# Nanobody mutations at the surface of a STAS/SEC14 domain

The target is a bacterial STAS/SEC14 domain-containing protein. Its site combines a strand near the N-terminus with one face of a helix, and the binder is a 126-residue nanobody.

Target sequence: MSYTIAISENGQYIICRVIGSMTVEIGQEFAKEMDSISRANNIKRFLTDVREAPNISSIYQNYEYAYKDMIDLKLQRDIRSAILADTADATHNFLETVARNAGYDVRVFHDESAAIAWLNEEM

Starting nanobody: EVQLQASGGGLVQAGGSLRLSCAASGRTESIGTVAWFRQAPGKEREFVTAIRWYSDRTSYTDSVKGRFTISRDNAKNTVYLEMNSLKPEDTAVYYCATGRTISPDREREEEFYDYWGQGTQVTVSS

The predicted pose of the binder on its target:
Amino acid sequence: MSYTIAISENGQYIICRVIGSMTVEIGQEFAKEMDSISRANNIKRFLTDVREAPNISSIYQNYEYAYKDMIDLKLQRDIRSAILADTADATHNFLETVARNAGYDVRVFHDESAAIAWLNEEM
Amino acid sequence: EVQLQASGGGLVQAGGSLRLSCAASGRTESIGTVAWFRQAPGKEREFVTAIRWYSDRTSYTDSVKGRFTISRDNAKNTVYLEMNSLKPEDTAVYYCATGRTISPDREREEEFYDYWGQGTQVTVSS
């Protein structure tokens, strides 16, 4: 299980790419790192690529992540966050739902260009 | 592009201390990880320590843990390596290196890093 984090080439978003089974524990680890980079560079747009990383955490673990762990980690709430999952992979959909209900702007995508386009939209 | 300048090497007696500096310039906002590697005569270059540029998380090879401390001063775009309780086997050319990526699994690998400073010689006499 591994992940990499970098600022995108154009500097507009932070990319995390995950390989292997995705858990809420690993999610907490890279979310904390992305938050540090975000605050230091004022980058509010995240792309998390899980196309090779199905979510194997339980429903309860994902619920607790959205309503407890993200708050305990003091993660910023004004982040636009795209989750890029494999086309046949629905294992991240529950986290999308509970994170949105907890007030975080999270969306699942199955196309990288669509995810990046959404990240670059203005309100 | 990031440019690195390592300094602070020298000759020191066993049990002594040195502080190395690695000053970064250029596109320093893209730095993710900074590391020190070292190469003793006749040996392959080996990982010594790394620091995450923005989060202060660190890692150390076993032989230096407790004796060496890596730190950063982002206002000066500089990473420091405080080396205490130096031993003759610490004698090497020390290189700082940086990459734009953070990866817990890969930060000990030479190929992970894109930009390398010139080395600075550390010599520990017995």

Numbering is sequential along each chain and follows no antibody scheme. The strand spans target residues Ser2 to Ile7, and the helix presents Glu33, Ser36, Ile37, Ala40 and Asn41. All structures and binding outcomes here are computed, not measured. Every mutation is in the nanobody, and each variant is built on and compared with the baseline, the best design so far.

## Aspartate in place of Ser103

If aspartate replaces Ser103, the predicted verdict for binding is impairment. This CDR3 serine hydrogen-bonds to the backbone of target Tyr3, whereas the variant has no reliable pose. A charged carboxylate may be a poor neighbour for the strand's backbone carbonyls.

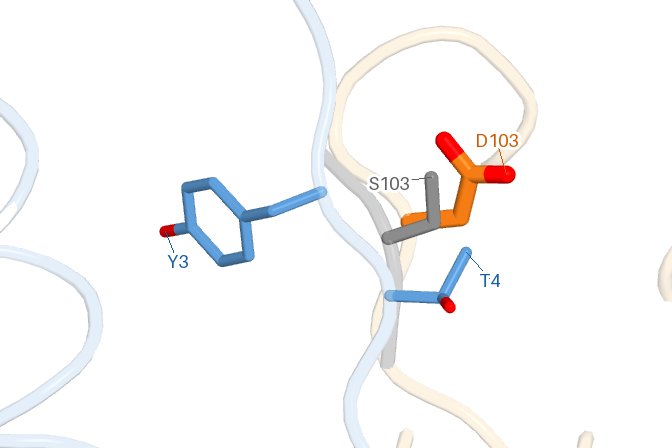
Aspartate in place of Ser103 near target Tyr3 and Thr4, with the old side chain gray, the new one orange and target residues blue. These views use one predicted model apiece and draw its polar contacts as dashes; a bond that most other predictions lack is treated as absent in the text.

## Histidine in place of Ile102

With histidine in place of Ile102, the modelled interaction suffers greatly. The CDR3 isoleucine packs against target Glu33 and forms a main-chain hydrogen bond with target Ile5. The variant cannot be placed confidently. Histidine keeps the same backbone groups, so its polar ring is the likely difficulty.

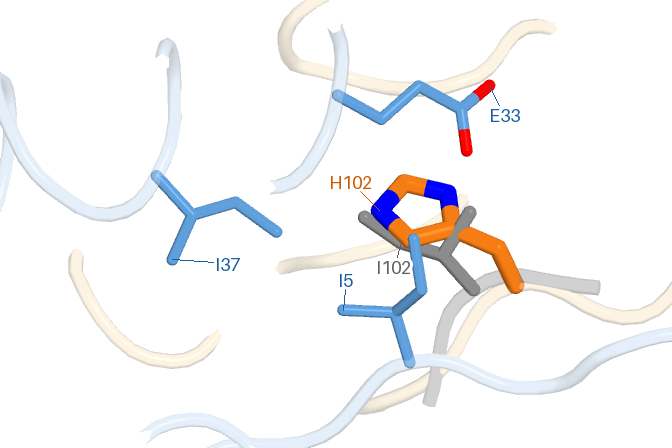
Histidine in place of Ile102, with target Ile5, Glu33 and Ile37.

## Serine in place of Glu29 and aspartate in place of Ser103

Put simply, serine at 29 with aspartate at 103 is predicted to make the binder stick less tightly. The nanobody's Glu29, in CDR1, only grazes target Ile7 and Asn41, while Ser103 bonds to the strand. The pose is again uncertain, and the added serine does not rescue the aspartate variant.

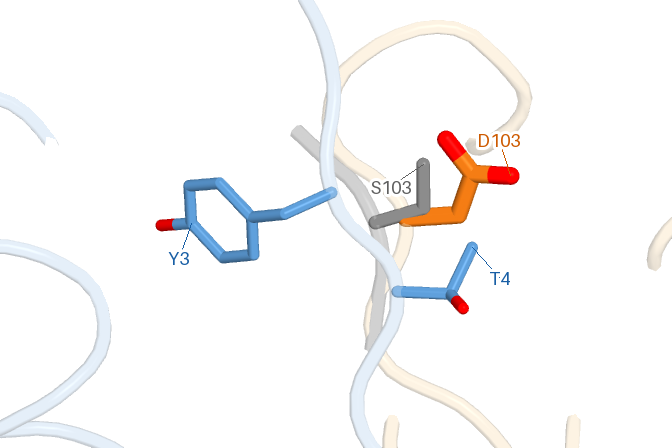
Aspartate in place of Ser103, with target Tyr3 and Thr4.

## Valine in place of Tyr54 and proline in place of Arg57

If valine enters at 54 and proline at 57, the computed verdict is improvement, and this variant becomes the baseline. Both positions lie in CDR2. Valine keeps the tyrosine's packing against target Ser36, Ile37 and Ala40 but gives up its contact and hydrogen bond with Asn41. Proline loses the arginine's salt bridge to target Glu29 and just brushes Glu33.

Lost polar contacts do not explain a gain. A compact valine may sit better on the helix, or proline may stiffen the loop, but their effects cannot be separated. In this baseline, Ile102 also reaches target Ile37.

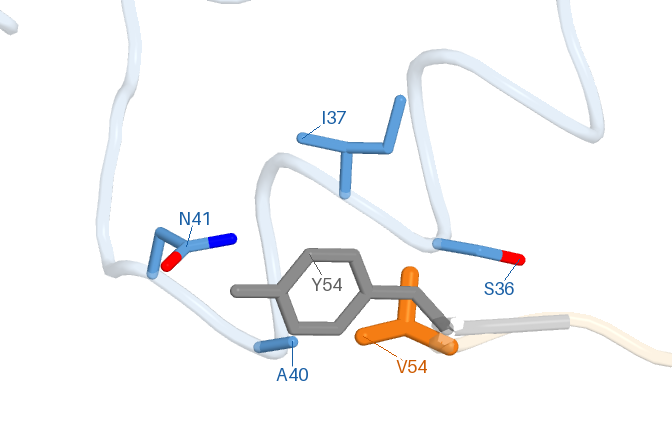
Valine in place of Tyr54, with target Ser36, Ile37, Ala40 and Asn41.

## Glutamate in place of Ile102

The predicted interaction suffers severely with glutamate in place of Ile102. Isoleucine lies against target Glu33 and Ile37, whereas the variant finds no dependable pose. Glutamate would bring negative charge beside an acid and a hydrophobic residue. Like histidine, it suggests that this position needs a nonpolar side chain.

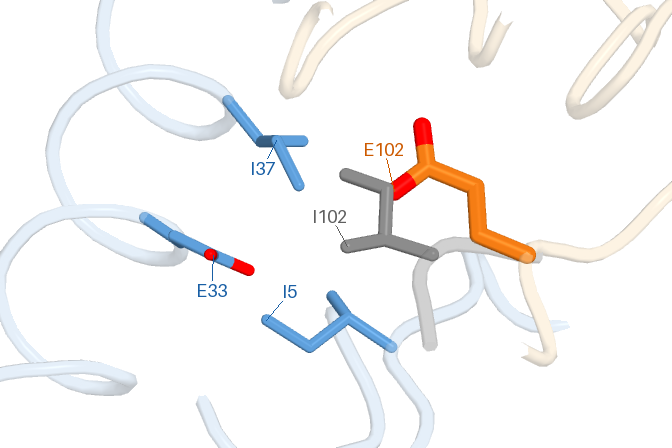
Glutamate in place of Ile102, with target Ile5, Glu33 and Ile37.

## Isoleucine in place of Val54

Isoleucine in place of Val54 is expected to make the binder stick far less tightly. Valine rests on target Ser36, Ile37 and Ala40, and one extra carbon leaves the pose unresolved. Size alone is an inadequate explanation, since the larger tyrosine fits in the starting design. Shape may matter more.

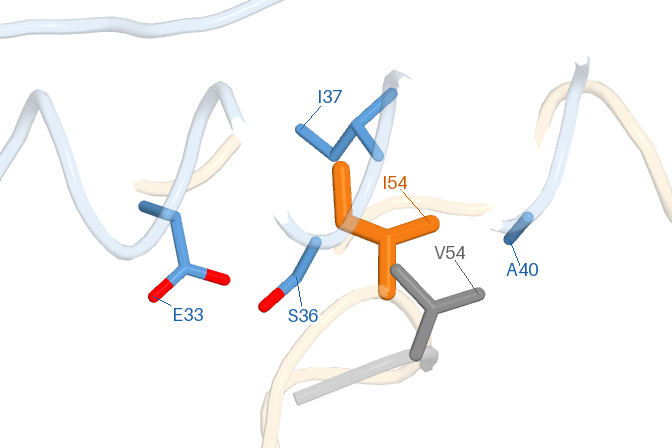
Isoleucine in place of Val54, overlaid on the earlier design's pose, with target Glu33, Ser36, Ile37 and Ala40.

## Leucine in place of Thr101

If leucine replaces Thr101, the predicted verdict is major impairment. The CDR3 threonine packs against target Thr4, and no trustworthy arrangement emerges for leucine. Threonine is short and β-branched and favors extended backbone, so it may better support the neighbouring Ile102 against the strand.

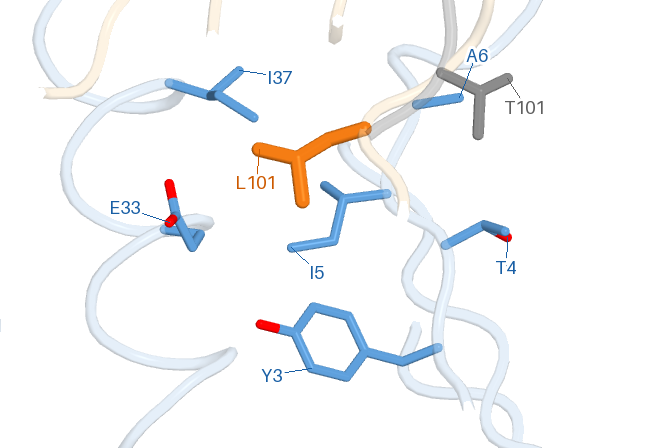
Leucine in place of Thr101, with target Tyr3 to Ala6, Glu33 and Ile37.

## Leucine in place of Val54 and histidine in place of Pro104

With leucine at 54 and histidine at 104, the modelled interaction suffers badly. Val54 contacts the target helix and Pro104, in CDR3, packs against target Tyr3, but the variant's placement is uncertain. Leucine may fit the helix poorly, or CDR3 may need proline's rigidity.

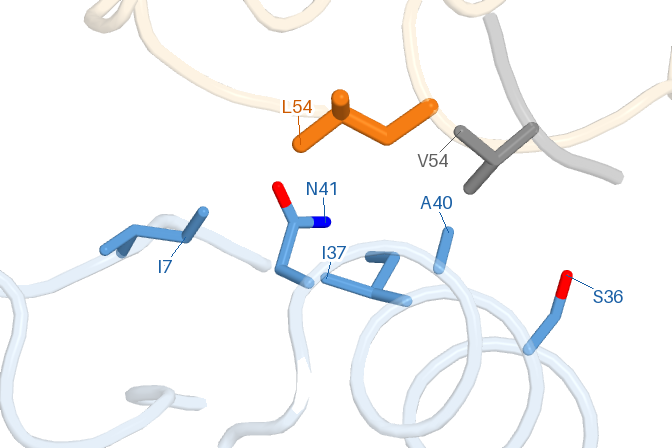
Leucine in place of Val54, with target Ile7, Ser36, Ile37, Ala40 and Asn41.

## Glutamine in place of Ser55 and valine in place of Pro104

Glutamine at 55 with valine at 104 is predicted to loosen the binder's hold considerably. The mutations alter the CDR2 serine that hydrogen-bonds to target Glu33 and the proline against target Tyr3, leaving no credible pose. Glutamine could overreach the serine's partner, while valine lacks proline's backbone constraint. Either could be responsible.

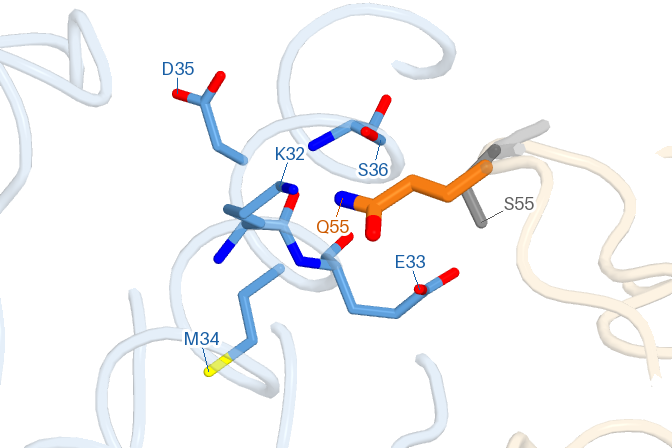
Glutamine in place of Ser55, overlaid on the earlier design's pose, with target Lys32 to Ser36.

## Asparagine in place of Ser55 and tyrosine in place of Arg100

If asparagine enters at 55 and tyrosine at 100, the computed verdict is severe impairment. In the baseline, Ser55 bonds to target Glu33 and the CDR3 residue Arg100 to the backbone of target Ile7. The variant is not reliably positioned. Both replacements can donate hydrogen bonds, but perhaps with unsuitable geometry.

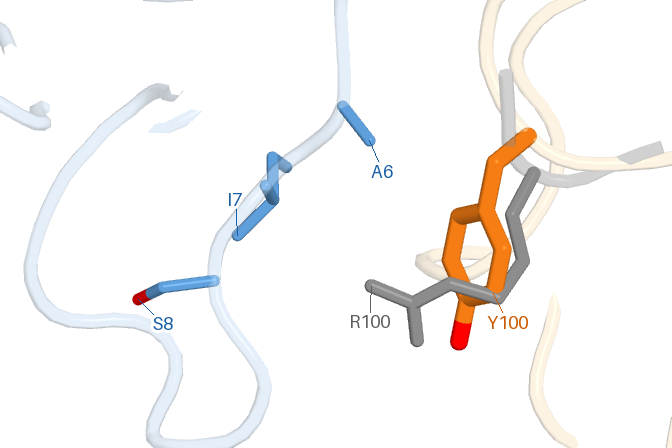
Tyrosine in place of Arg100, overlaid on the earlier design's pose, with target Ala6, Ile7 and Ser8.

## Methionine in place of Ser103 and tryptophan in place of Pro104

The predicted interaction suffers heavily with methionine at 103 and tryptophan at 104. Both original residues meet target Tyr3, serine by a hydrogen bond and proline by packing. No convincing pose results, possibly because the bulkier pair cannot lie as close to the strand.

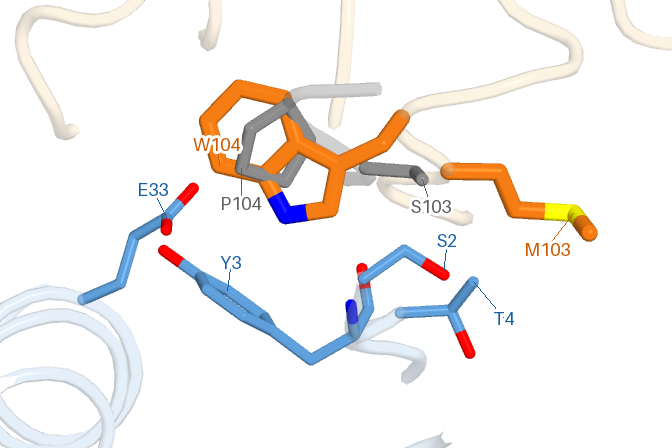
Tryptophan in place of Pro104 and methionine in place of Ser103, with target Ser2, Tyr3, Thr4 and Glu33.

## Aspartate in place of Glu111

Put simply, aspartate in place of Glu111 is predicted to make the binder stick more tightly, and it is carried forward. Neither residue touches the target consistently, so contacts do not explain the gain. Shortening the side chain while keeping its charge may influence the conformation of CDR3.

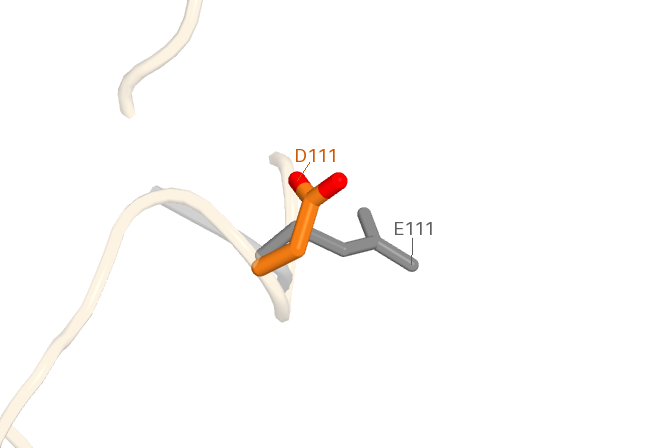
Aspartate in place of Glu111, with no target residue close enough to be drawn.

## Tyrosine in place of Arg100 and histidine in place of Asp105

If tyrosine enters at 100 and histidine at 105, the modelled verdict is substantial impairment. Histidine keeps the aspartate's packing against target Ser2, adds Tyr3 and hydrogen-bonds to target Glu29. However, tyrosine loses the arginine's bond to target Ile7 and only skims Ile5 and Ala6, while Thr101 parts from target Thr4. Gains at one end of the strand apparently fail to offset losses further along it.

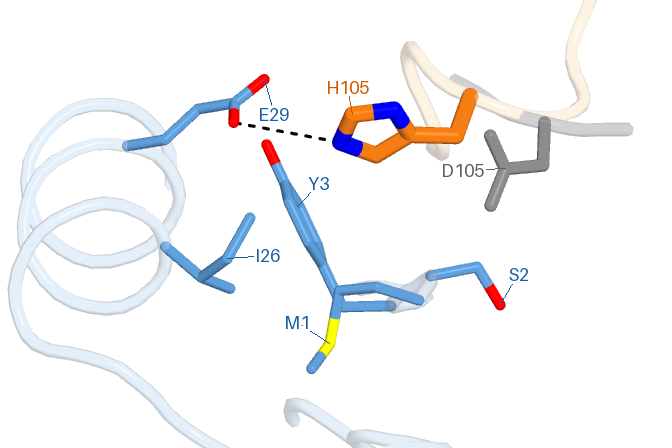
Histidine in place of Asp105, with target Met1, Ser2, Tyr3, Ile26 and Glu29.

## Tyrosine in place of Val54 and aspartate in place of Ser103

The computed interaction suffers with tyrosine at 54 and aspartate at 103. Tyrosine keeps valine's helix contacts and regains the hydrogen bond to target Asn41. Aspartate trades the serine's bond to target Tyr3 for packing against Thr4, while Ile102 loses target Ile37 and Asp105 loses target Ser2. CDR3 seems to sit less snugly, which fits the earlier aspartate variants, although tyrosine may contribute.

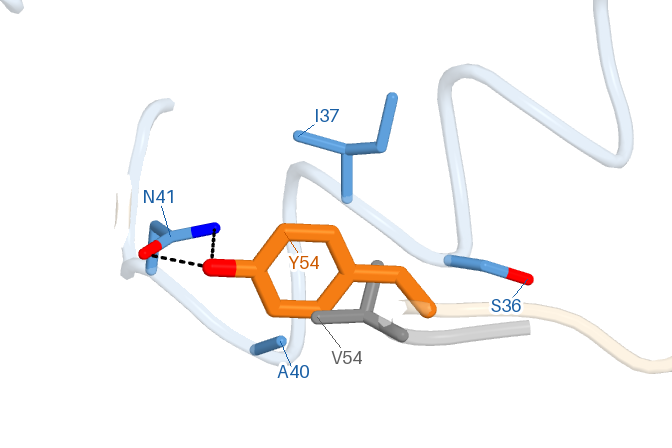
Tyrosine in place of Val54, with target Ser36, Ile37, Ala40 and Asn41.

## Threonine in place of Ile102 and glutamine in place of Pro104

Threonine at 102 with glutamine at 104 is expected to make the binder stick much less tightly. Ile102 links the target's strand and helix, and Pro104 lies against target Tyr3. With both made polar, the pose is indeterminate. Lost nonpolar packing is a plausible cause, though neither mutation is isolated.

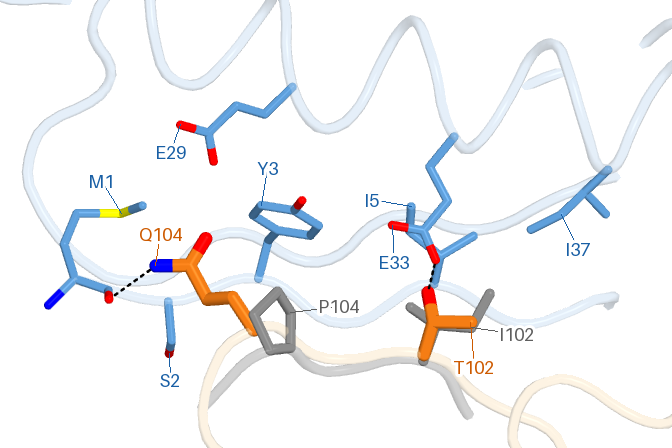
Threonine in place of Ile102 and glutamine in place of Pro104, with target residues including Tyr3, Ile5, Glu33 and Ile37.

## Tyrosine in place of Arg52

If tyrosine replaces Arg52, the predicted verdict is marked impairment. This CDR2 arginine forms a salt bridge with target Glu33, which neutral tyrosine cannot reproduce. The variant has no well-defined pose, suggesting that the charge pair helps to anchor the nanobody.

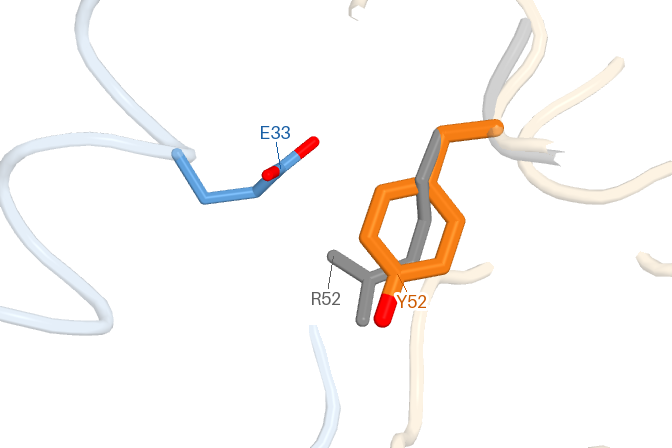
Tyrosine in place of Arg52, overlaid on the earlier design's pose, with target Glu33.

## Serine in place of Glu29 and leucine in place of Gly32

With serine at 29 and leucine at 32, the modelled interaction benefits, and both CDR1 mutations are kept. Serine, like the glutamate, only grazes target Ile7 and Asn41. Gly32 has no persistent contact, whereas leucine packs against target Ala6 and Ile37. Meanwhile, Ile102 loses target Ile37 and Ser103 loses its bond to target Tyr3, so neither contact appears indispensable. New hydrophobic packing between strand and helix is a plausible source of the gain, but serine may share the credit.

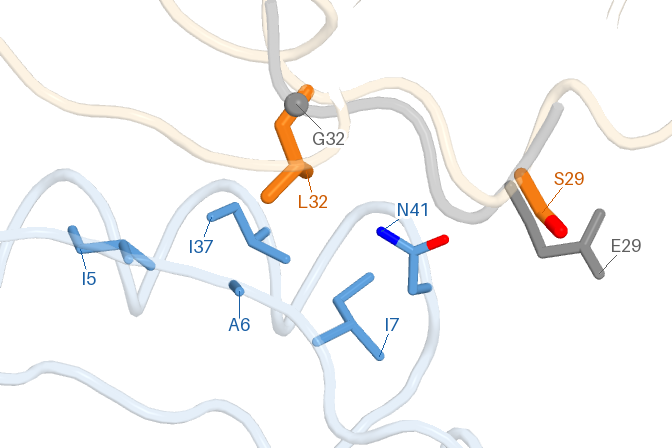
Leucine in place of Gly32 and serine in place of Glu29, with target Ile5, Ala6, Ile7, Ile37 and Asn41.

## The resulting design

This last variant is the best overall, carrying Ser29, Leu32, Val54, Pro57 and Asp111. Its interface is modelled with confidence, and its predicted binding is far better than that of the starting nanobody.

Final sequence: EVQLQASGGGLVQAGGSLRLSCAASGRTSSILTVAWFRQAPGKEREFVTAIRWVSDPTSYTDSVKGRFTISRDNAKNTVYLEMNSLKPEDTAVYYCATGRTISPDREREEDFYDYWGQGTQVTVSS

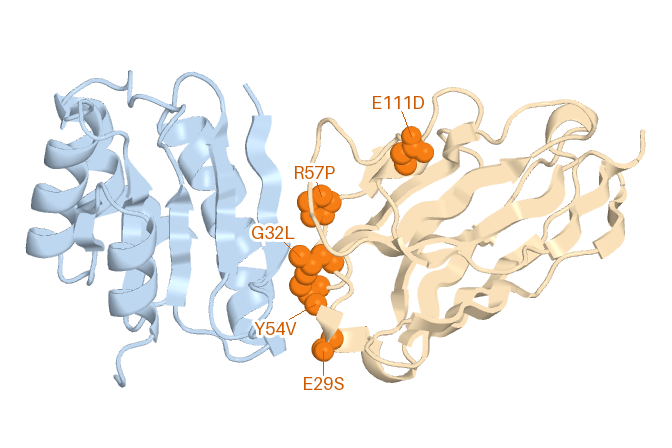
The final complex, with the target pale blue, the binder pale orange and side chains that differ from the start as orange spheres.

## What the target asks of a binder

Along the target strand, the predictions favor a closely fitted CDR3. Nonpolar Ile102 bonds through its backbone to target Ile5 and packs against Glu33. Short Thr101, rigid Pro104 and Asp105 meet target Thr4, Tyr3 and Ser2, respectively.

On the helix, they favor positively charged Arg52 and the small hydroxyl of Ser55 at target Glu33, with compact Val54 against Ser36, Ile37 and Ala40. Hydrophobic Leu32 spans target Ala6 and Ile37. Support for nanobody positions 32, 55, 104 and 105 comes only from contacts and paired mutations. Ser29 and Pro57 likewise arrive in pairs, while Asp111 helps without a steady contact.

The predictions disfavor polar or charged residues at 102, aspartate at 103, leucine at 101, isoleucine at 54 and tyrosine at 52. Every variant replacing Ser55, Arg100 or Pro104 also fares much worse, though always alongside another mutation. Extra hydrogen bonds appear to offer little when the packing of CDR3 against the target is disturbed.